Researcher: The target is a SET domain-containing protein from Cyanophyceae, possibly just one domain of it: MALHQSSSTMAALPTATTPISSSIAQEPNQDNLQMTCTGSILVNDLDFTVFFTREAGFSRIELRRRSSGQRIAETFLSYDRNNSKGQAIWRGSVNDMADVTLVHLSNRPARVGDQVSVGYDGQWGRGTCR

The starting design is an antibody Fv: VH: QVQLQESGPGLVKPSETLSLTCTVSGFSLKFSVIHWVRQAPGKGLEWLGVILIEGNTDYNTPFTSRLTISVDTSKNQFSLKLSSVTAADTAVYYCARTLGAVIYHWGQGTLVTVSS VL: EIVLTQSPDFQSVTPKEKVTITCRASQSVYNFLHWYQQKPDQSPKLLIKHTSTLQSGIPSRFSGSGSGTDFTLTINSLEAEDAATYYCQQLKGFRFTFGQGTKLEIK

A model of the two together, with the target as the first chain:
């Protein structure tokens, strides 16, 4: 047995032992996070804005015509399920038959910089949260 | 923290206009939607209507001719006016904050009695 | 227009017993069904969201289940403090609908 098991790579832990110093910026508190996720569904000439809070998740979406800025739809989103990758799926209904779907493209709690995929009328676009 | 506080007269005469204010604090108006809900004594919850920060409203069908909901963002206040009241409008009136489809926070409620 | 019908309207129960309250929607609401508890002389309080997700701070004796049109709120070992009225709620667009309520009293 070639024993390189003496790897003392406990070094995967600087985060637990990182000292607080005056030069280290505090990380933002994510417990009360509020952010918007924006993107486009280019084939449909649509821009979207999704509103996120820690309490309610990706709770609301607006759809606007890219060419004019005119709001064409708005609805609440509700959590549906996680997919097999652990990504949360959120859904809403704009009209009787028109669904909006959001997929949070991460299996971790949402944070600034995350991406979402938004589906409407059979077309999808990607957005970024900030 | 999050606070919603209803205020207004406790007594309103029949045929007059009921006017209520909901003063809010502790959350972003951009990310929240405010609803009005009432509850007649001994009865269930009845949704009245909603306002978005942009001023767009939607009202429950029986109230469309009598109800006005508005917002004053400079004062963090939402208002409800219900015209031509009768004894059937006697209720506890709540303002309620939603995040998405779910009501997370309710005000204390204020009783309005419609009586001569 | 979606109508929510709760059953029963009223139930008198003994502490420690299991209680089941149902809510039926006139059309599918998927899992977008929420439950609120209102104790006497208090504002309603969020209990369960999205059919089965307990709100933070709610005791684990509360649970929810169902999908589509048929939903259930269960209290597995009733405590005296659970005497309250329970409401189901759904939302389509921005319009809310509440069930008529289920009042629980302690024997």
């Amino acid at each position: 047995m070639a024993l390189h098991q003496s790897s003392s790579t406990m070094a995967a832990l600087p985060t637990a032992t990182t000292p607080i110093s005056s030069s280290i910026a505090q990380e933002p508190n994510q417990d009360n996070l509020q952010m918007t996720c924006t993107g486009s569904i280019l084939v449909n000439d649509l821009d979207f804005t999704v509103f996120f809070t820690r309490e309610a998740g990706f709770s609301r979406i607006e759809l606007r015509r890219r060419s004019s800025g005119q709001r064409i739809a708005e609805t609440f989103l509700s959590y549906d399920r996680n997919n097999s990758k652990g990504q949360a799926i959120w859904r809403g209904s704009v009209n009787d038959m028109a669904d909006v779907t959001l997929v949070h493209l991460s299996n971790r709690p949402a944070r600034v910089g995350d991406q979402v995929s938004v589906g409407y009328d059979g077309q999808w676009g990607r957005g970024t949260c900030r | 923290q999050v606070q919603l506080q209803e205020s207004g007269p406790g007594l309103v005469k029949p045929s007059e206009t009921l006017s209520l204010t909901c003063t809010v604090s502790g959350f972003s108006l951009k990310f929240s939607v405010i609803h009005w809900v009432r509850q007649a004594p001994g009865k269930g919850l009845e949704w009245l209507g909603v306002i978005l920060i942009e001023g767009n409203t939607d009202y429950n069908t029986p109230f469309t001719s009598r109800l006005t909901i508005s917002v004053d963002t400079s004062k963090n206040q939402f208002s409800l006016k219900l015209s031509s009241v009768t004894a059937a409008d006697t209720a506890v009136y709540y303002c309620a904050r939603t995040l998405g489809a779910v009501i997370y926070h309710w005000g204390q409620g204020t009783l309005v009695t419609v009586s001569s | 227009e979606i109508v929510l019908t709760q059953s029963p309207d009223f139930q008198s129960v003994t502490p420690k017993e299991k209680v089941t309250i149902t809510c039926r929607a006139s059309q599918s609401v998927y899992n977008f069904l929420h439950w609120y508890q209102q104790k006497p002389d208090q504002s309603p309080k969020l209990l369960i969201k999205h059919t089965s997700t307990l709100q933070s701070g709610i005791p684990s004796r509360f649970s929810g289940s169902g999908s589509g049109t048929d939903f259930t709120l269960t209290i597995n070992s009733l405590e005296a403090e659970d005497a309250a009225t329970y409401y189901c709620q759904q939302l389509k667009g921005f319009r809310f609908t509440f069930g008529q309520g289920t009042k629980l009293e302690i024997k």

How does it sit on the target?

Modeller: The predictions cannot place it reliably. All structures and binding outcomes here are computed, not measured. Numbering is sequential along each chain, and binder residues are marked heavy or light.

Researcher: True or false: heavy Ser28Arg + heavy Phe31Leu + light Gly93Leu leaves predicted binding about the same?

Modeller: False; the variant is predicted to bind worse. It adds a charge and removes a ring in CDR-H1, and replaces a flexible glycine in CDR-L3. Neither design has a dependable pose, so contacts cannot explain the loss. The start remains the parent sequence, the best so far, on which the next trial builds.

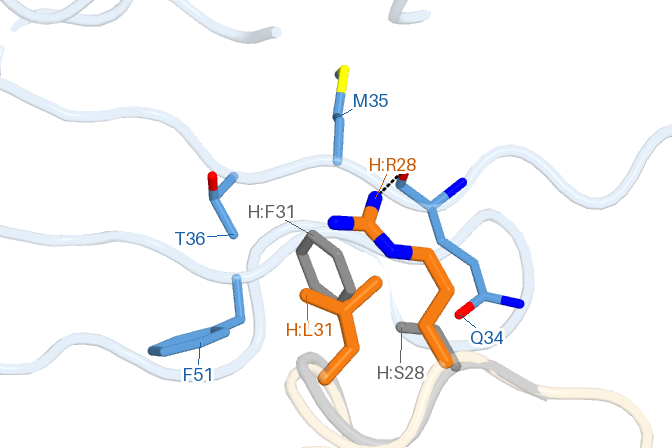
Heavy Phe31Leu and Ser28Arg are overlaid near target Gln34, Met35, Thr36 and Phe51, with old side chains gray, new ones orange and target residues blue. Here and below, any dashes link polar atoms that lie close in one sampled model; the text follows the consensus of the predictions, so the two can differ.

Researcher: Would heavy Phe31Thr bind better or worse than the parent sequence?

Modeller: Worse, by prediction. The placement is still uncertain, but this single substitution suggests that a large aromatic side chain suits the position better than a small polar one.

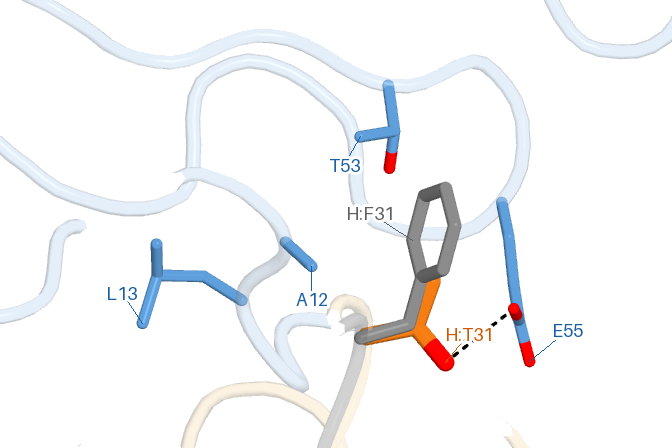
Heavy Phe31Thr is overlaid near target Ala12, Leu13, Thr53 and Glu55.

Researcher: Gain, loss or no change from heavy Val33Tyr + heavy Asn56Arg?

Modeller: A large predicted gain, and both enter the parent sequence. The binder now has a defined pose. In CDR-H1, heavy Tyr33 hydrogen-bonds to target Arg60 and Glu74 and lies against target Arg60 and Phe76. In CDR-H2, heavy Arg56 forms a salt bridge with target Glu74, despite the positive target Arg71 nearby. Both longer side chains plausibly help, but this trial cannot divide the credit.

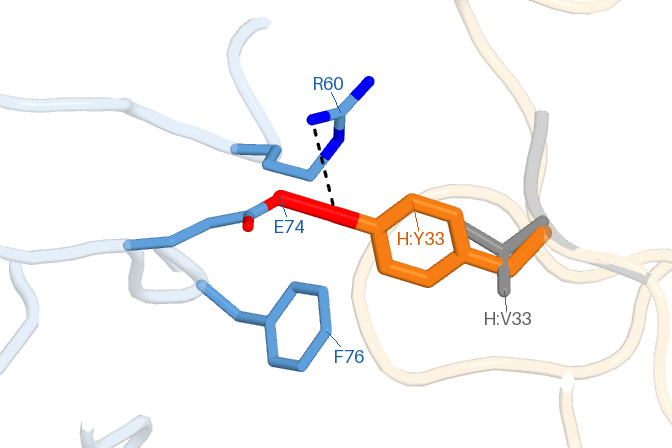
Heavy Val33Tyr is overlaid near target Arg60, Glu74 and Phe76.

Researcher: Is light Phe32Val + light Phe94Asp favorable for binding?

Modeller: No, it is predicted to be very unfavorable, and the pose becomes uncertain. In the parent sequence, light Phe32 rests on target Ser78, and light Phe94 on target Met1, Leu3, Glu74 and Phe76. Losing two rings probably costs packing, and the aspartate could repel target Glu74.

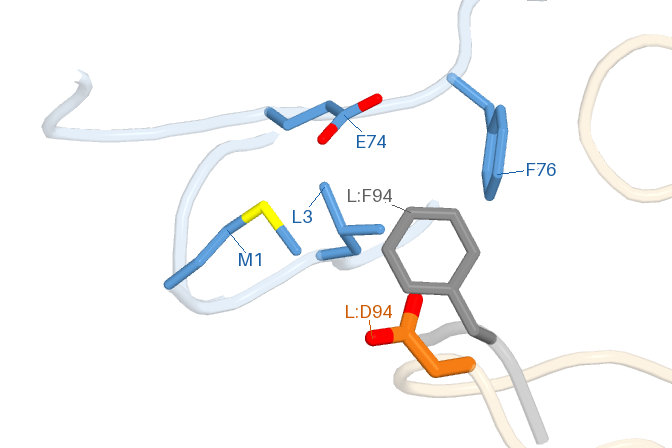
Light Phe94Asp is overlaid near target Met1, Leu3, Glu74 and Phe76.

Researcher: Does heavy Ala101Pro + light Tyr30Asn hurt binding?

Modeller: Yes, it hurts predicted binding. Either residue at heavy 101, in CDR-H3, meets target Phe76, and neither at light 30, in CDR-L1, holds a lasting contact. The pose moves, perhaps because proline constrains the loop, but the contacts offer no clear cause.

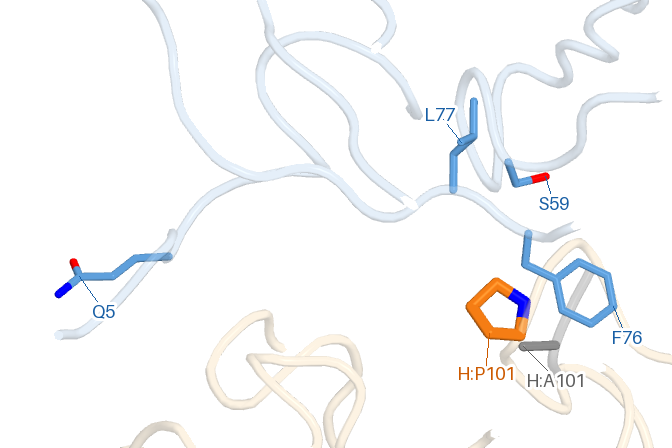
Heavy Ala101Pro is shown with target Gln5, Ser59, Phe76 and Leu77.

Researcher: Is heavy Tyr33Leu predicted to improve on the parent sequence?

Modeller: No, it is a step backward. Leucine keeps the packing against target Arg60 and Phe76 but cannot hydrogen-bond to target Arg60 and Glu74, a likely cost. The binder also shifts, bringing heavy Arg56 against target Arg71 and heavy Glu54 near the similarly negative target Glu62.

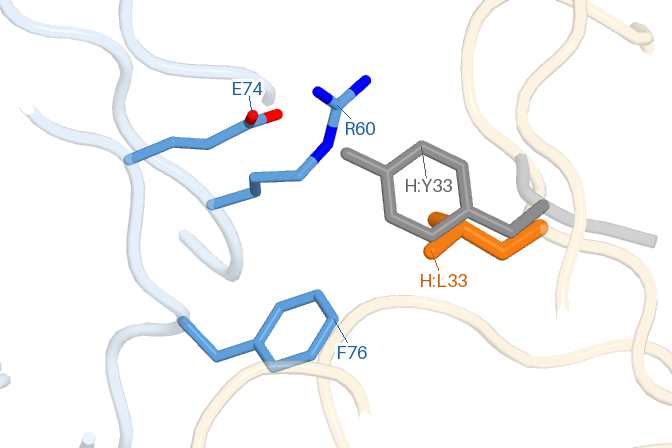
Heavy Tyr33Leu is shown with target Arg60, Glu74 and Phe76.

Researcher: True or false: heavy Tyr33Ala and the parent sequence bind about equally?

Modeller: False; modelled binding is far worse. Alanine reaches only target Phe76. In the altered pose, light Asn31 and Phe32 find new contacts around target Asp80, but heavy Ala101 leaves target Phe76 and light His50 leaves target Ser78. Alongside leucine's milder loss, this suggests that bulk matters here as well as hydrogen bonding.

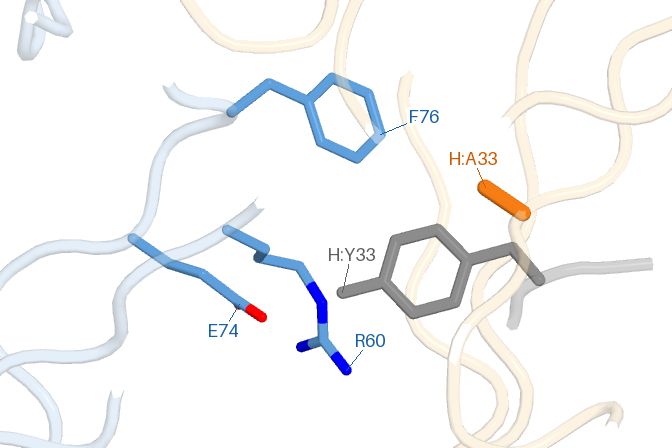
Heavy Tyr33Ala is shown with target Arg60, Glu74 and Phe76.

Researcher: Would heavy Glu54Asp + light Phe32Tyr bind better or worse?

Modeller: Far worse in the predictions, with no reliable placement. The shorter acid may strain the salt bridge from heavy Glu54 to target Arg71, or the added hydroxyl may disturb the ring's fit on target Ser78. The trial does not separate these effects.

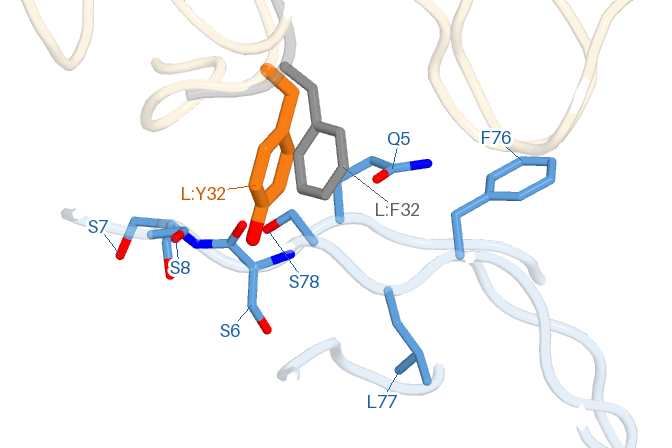
Light Phe32Tyr is overlaid near target residues including Phe76, Leu77 and Ser78.

Researcher: Gain, loss or no change from heavy Gly100Val?

Modeller: A large predicted loss. The backbone of this CDR-H3 glycine hydrogen-bonds to target Ser59, whereas the valine variant has no settled pose. A branched side chain may crowd the site or prevent the loop shape that glycine allows.

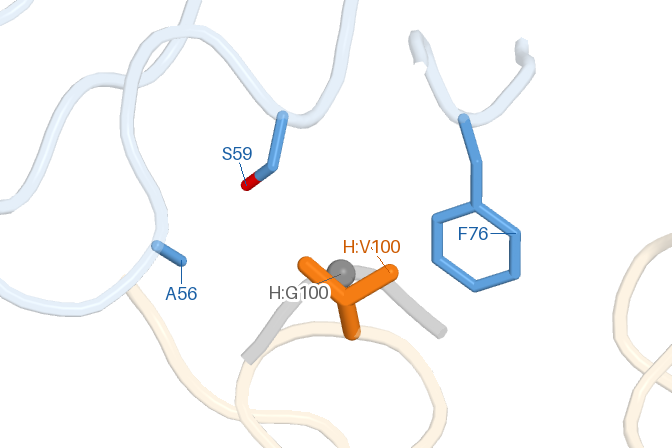
Heavy Gly100Val is shown with target Ala56, Ser59 and Phe76.

Researcher: Is heavy Lys30Ser + heavy Tyr104Ala + light Tyr30Ser favorable?

Modeller: No, it is computed to be unfavorable. Heavy Lys30 lies against target Phe51 and makes a backbone hydrogen bond to target Arg60, while serine only grazes target Gln34. Heavy Ala104 loses the tyrosine's packing on target Glu55 and Ala56, and light Ser30 just brushes target Arg91. The binder also moves, breaking the bond between heavy Tyr33 and target Glu74. Lost packing is a plausible cause, though no one substitution can be blamed.

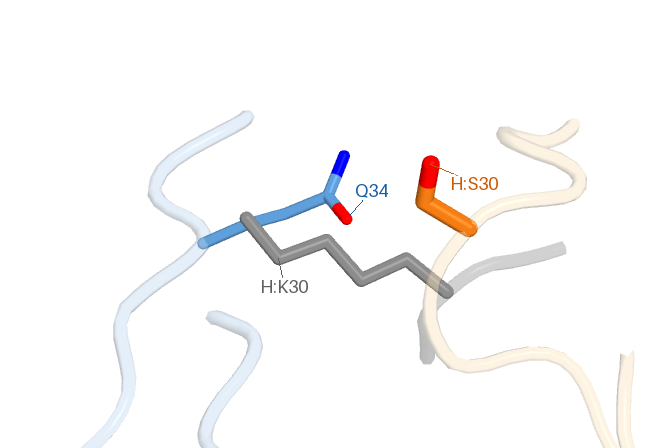
Heavy Lys30Ser is overlaid near target Gln34.

Researcher: Does heavy Tyr33Leu + heavy Asp58Tyr + light Tyr30Asn hurt binding?

Modeller: No, it is predicted to help, and all three join the parent sequence. Heavy Leu33 again keeps the packing and loses the hydrogen bonds as the pose shifts. However, heavy Tyr58 in CDR-H2 now hydrogen-bonds to target Glu74, where aspartate had no stable contact. Since the leucine alone was harmful and light Asn30 has no steady partner, heavy Tyr58 is the likeliest contributor, though it is not isolated.

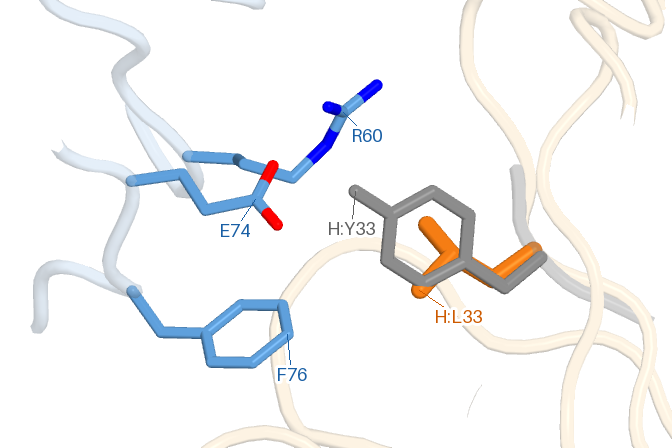
Heavy Tyr33Leu is shown with target Arg60, Glu74 and Phe76.

Researcher: Is heavy Arg97Asn + heavy Ala101Tyr predicted to be an improvement?

Modeller: No, a large step backward. Heavy Tyr101 extends beyond target Phe76 to Leu77 and Ser78 and hydrogen-bonds to the target Leu77 backbone. But heavy Leu99 loses target Ala56, light His50 loses target Ser78, and heavy Arg97's faint contacts with target Gln34 and Glu55 disappear. The ring may displace its neighbors, or the arginine may support CDR-H3.

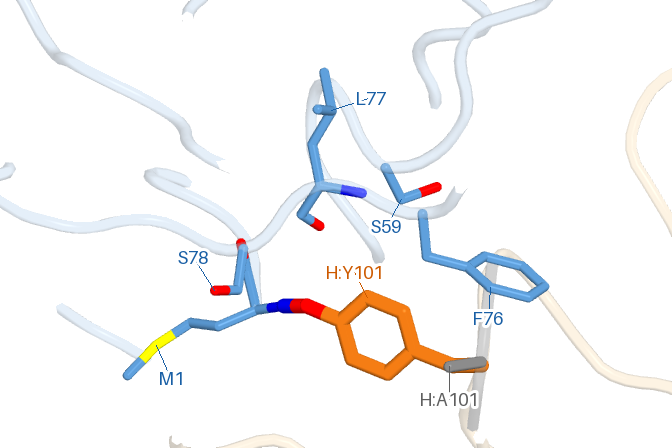
Heavy Ala101Tyr is shown with target Met1, Ser59, Phe76, Leu77 and Ser78.

Researcher: True or false: heavy Leu33Tyr + heavy Arg56Asp binds about as well as the parent sequence?

Modeller: False; it is predicted to bind far worse. Heavy Tyr33 regains a hydrogen bond to target Arg60. Heavy Asp56 trades arginine's salt bridges with target Glu62 and Glu74 for one with target Arg71, and puts a negative charge beside target Glu74. Tyrosine beat leucine earlier, so the charge reversal is the more probable cause.

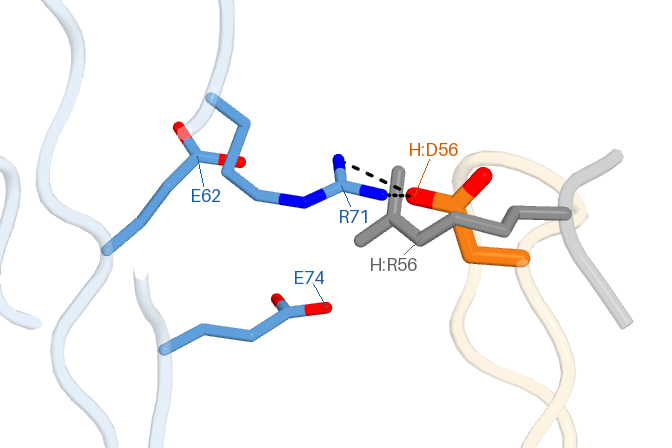
Heavy Arg56Asp is shown with target Glu62, Arg71 and Glu74.

Researcher: Would light Phe32Tyr alone bind better or worse?

Modeller: Worse, as modelled. Phenylalanine spans target Phe76, Leu77 and Ser78. Tyrosine keeps only the last and hydrogen-bonds to the target Arg91 backbone. Heavy Leu33 also loses target Arg60, and light His50 loses target Ser78. The new bond apparently does not repay the lost packing.

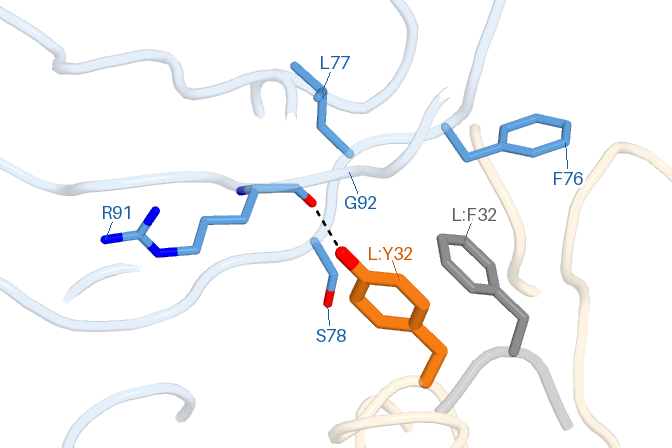
Light Phe32Tyr is shown with target Phe76, Leu77, Ser78, Arg91 and Gly92.

Researcher: Gain, loss or no change from light Leu91Ser?

Modeller: A predicted gain, and it is kept. This CDR-L3 leucine presses against target Phe76. Serine hardly reaches that ring, but light Phe96 now settles against it, so the smaller residue may make room for better aromatic packing.

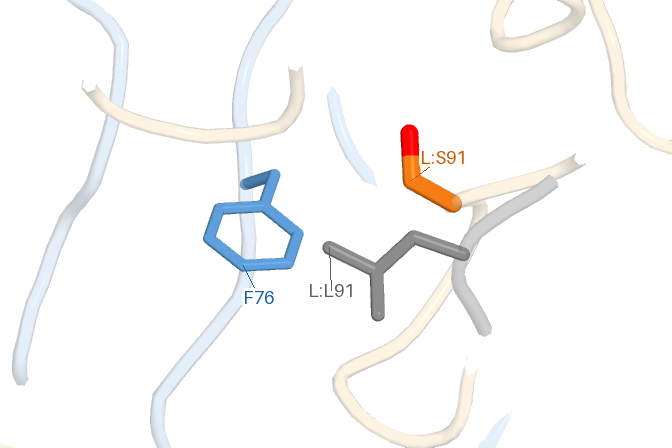
Light Leu91Ser is shown with target Phe76.

Researcher: Which design ranks best overall?

Modeller: The one with this sequence: VH: QVQLQESGPGLVKPSETLSLTCTVSGFSLKFSLIHWVRQAPGKGLEWLGVILIEGRTYYNTPFTSRLTISVDTSKNQFSLKLSSVTAADTAVYYCARTLGAVIYHWGQGTLVTVSS VL: EIVLTQSPDFQSVTPKEKVTITCRASQSVNNFLHWYQQKPDQSPKLLIKHTSTLQSGIPSRFSGSGSGTDFTLTINSLEAEDAATYYCQQSKGFRFTFGQGTKLEIK

Relative to the start, it carries heavy Val33Leu + heavy Asn56Arg + heavy Asp58Tyr + light Tyr30Asn + light Leu91Ser. It is predicted to bind far better, with a confidently modelled interface.

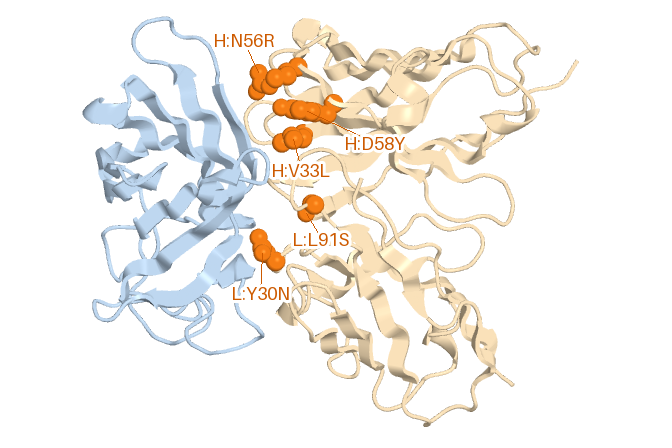
The whole final complex shows the target in pale blue, the binder in pale orange and side chains that differ from the start as orange spheres.

Researcher: What does this target want from a binder?

Modeller: The predictions favor nonpolar packing around target Phe76, supplied by heavy Leu33 and Ala101 and light Phe32, Phe94 and Phe96, with a small residue at light 91. They favor a positive heavy Arg56 beside target Glu62 and Glu74, and a tyrosine hydrogen-bonding to target Glu74, from heavy 58 in the best design. Heavy Phe31 covers the target strands around Met35 and Phe51, heavy Leu99 and Tyr104 meet target Glu55, and light Asn31 and His50 hold target Ser78.

They disfavor threonine at heavy 31, alanine at heavy 33, valine in place of heavy Gly100 and a hydroxyl on light Phe32. Less certainly, because these came in combinations, they argue against acids at heavy 56 or light 94, and against proline or tyrosine at heavy 101.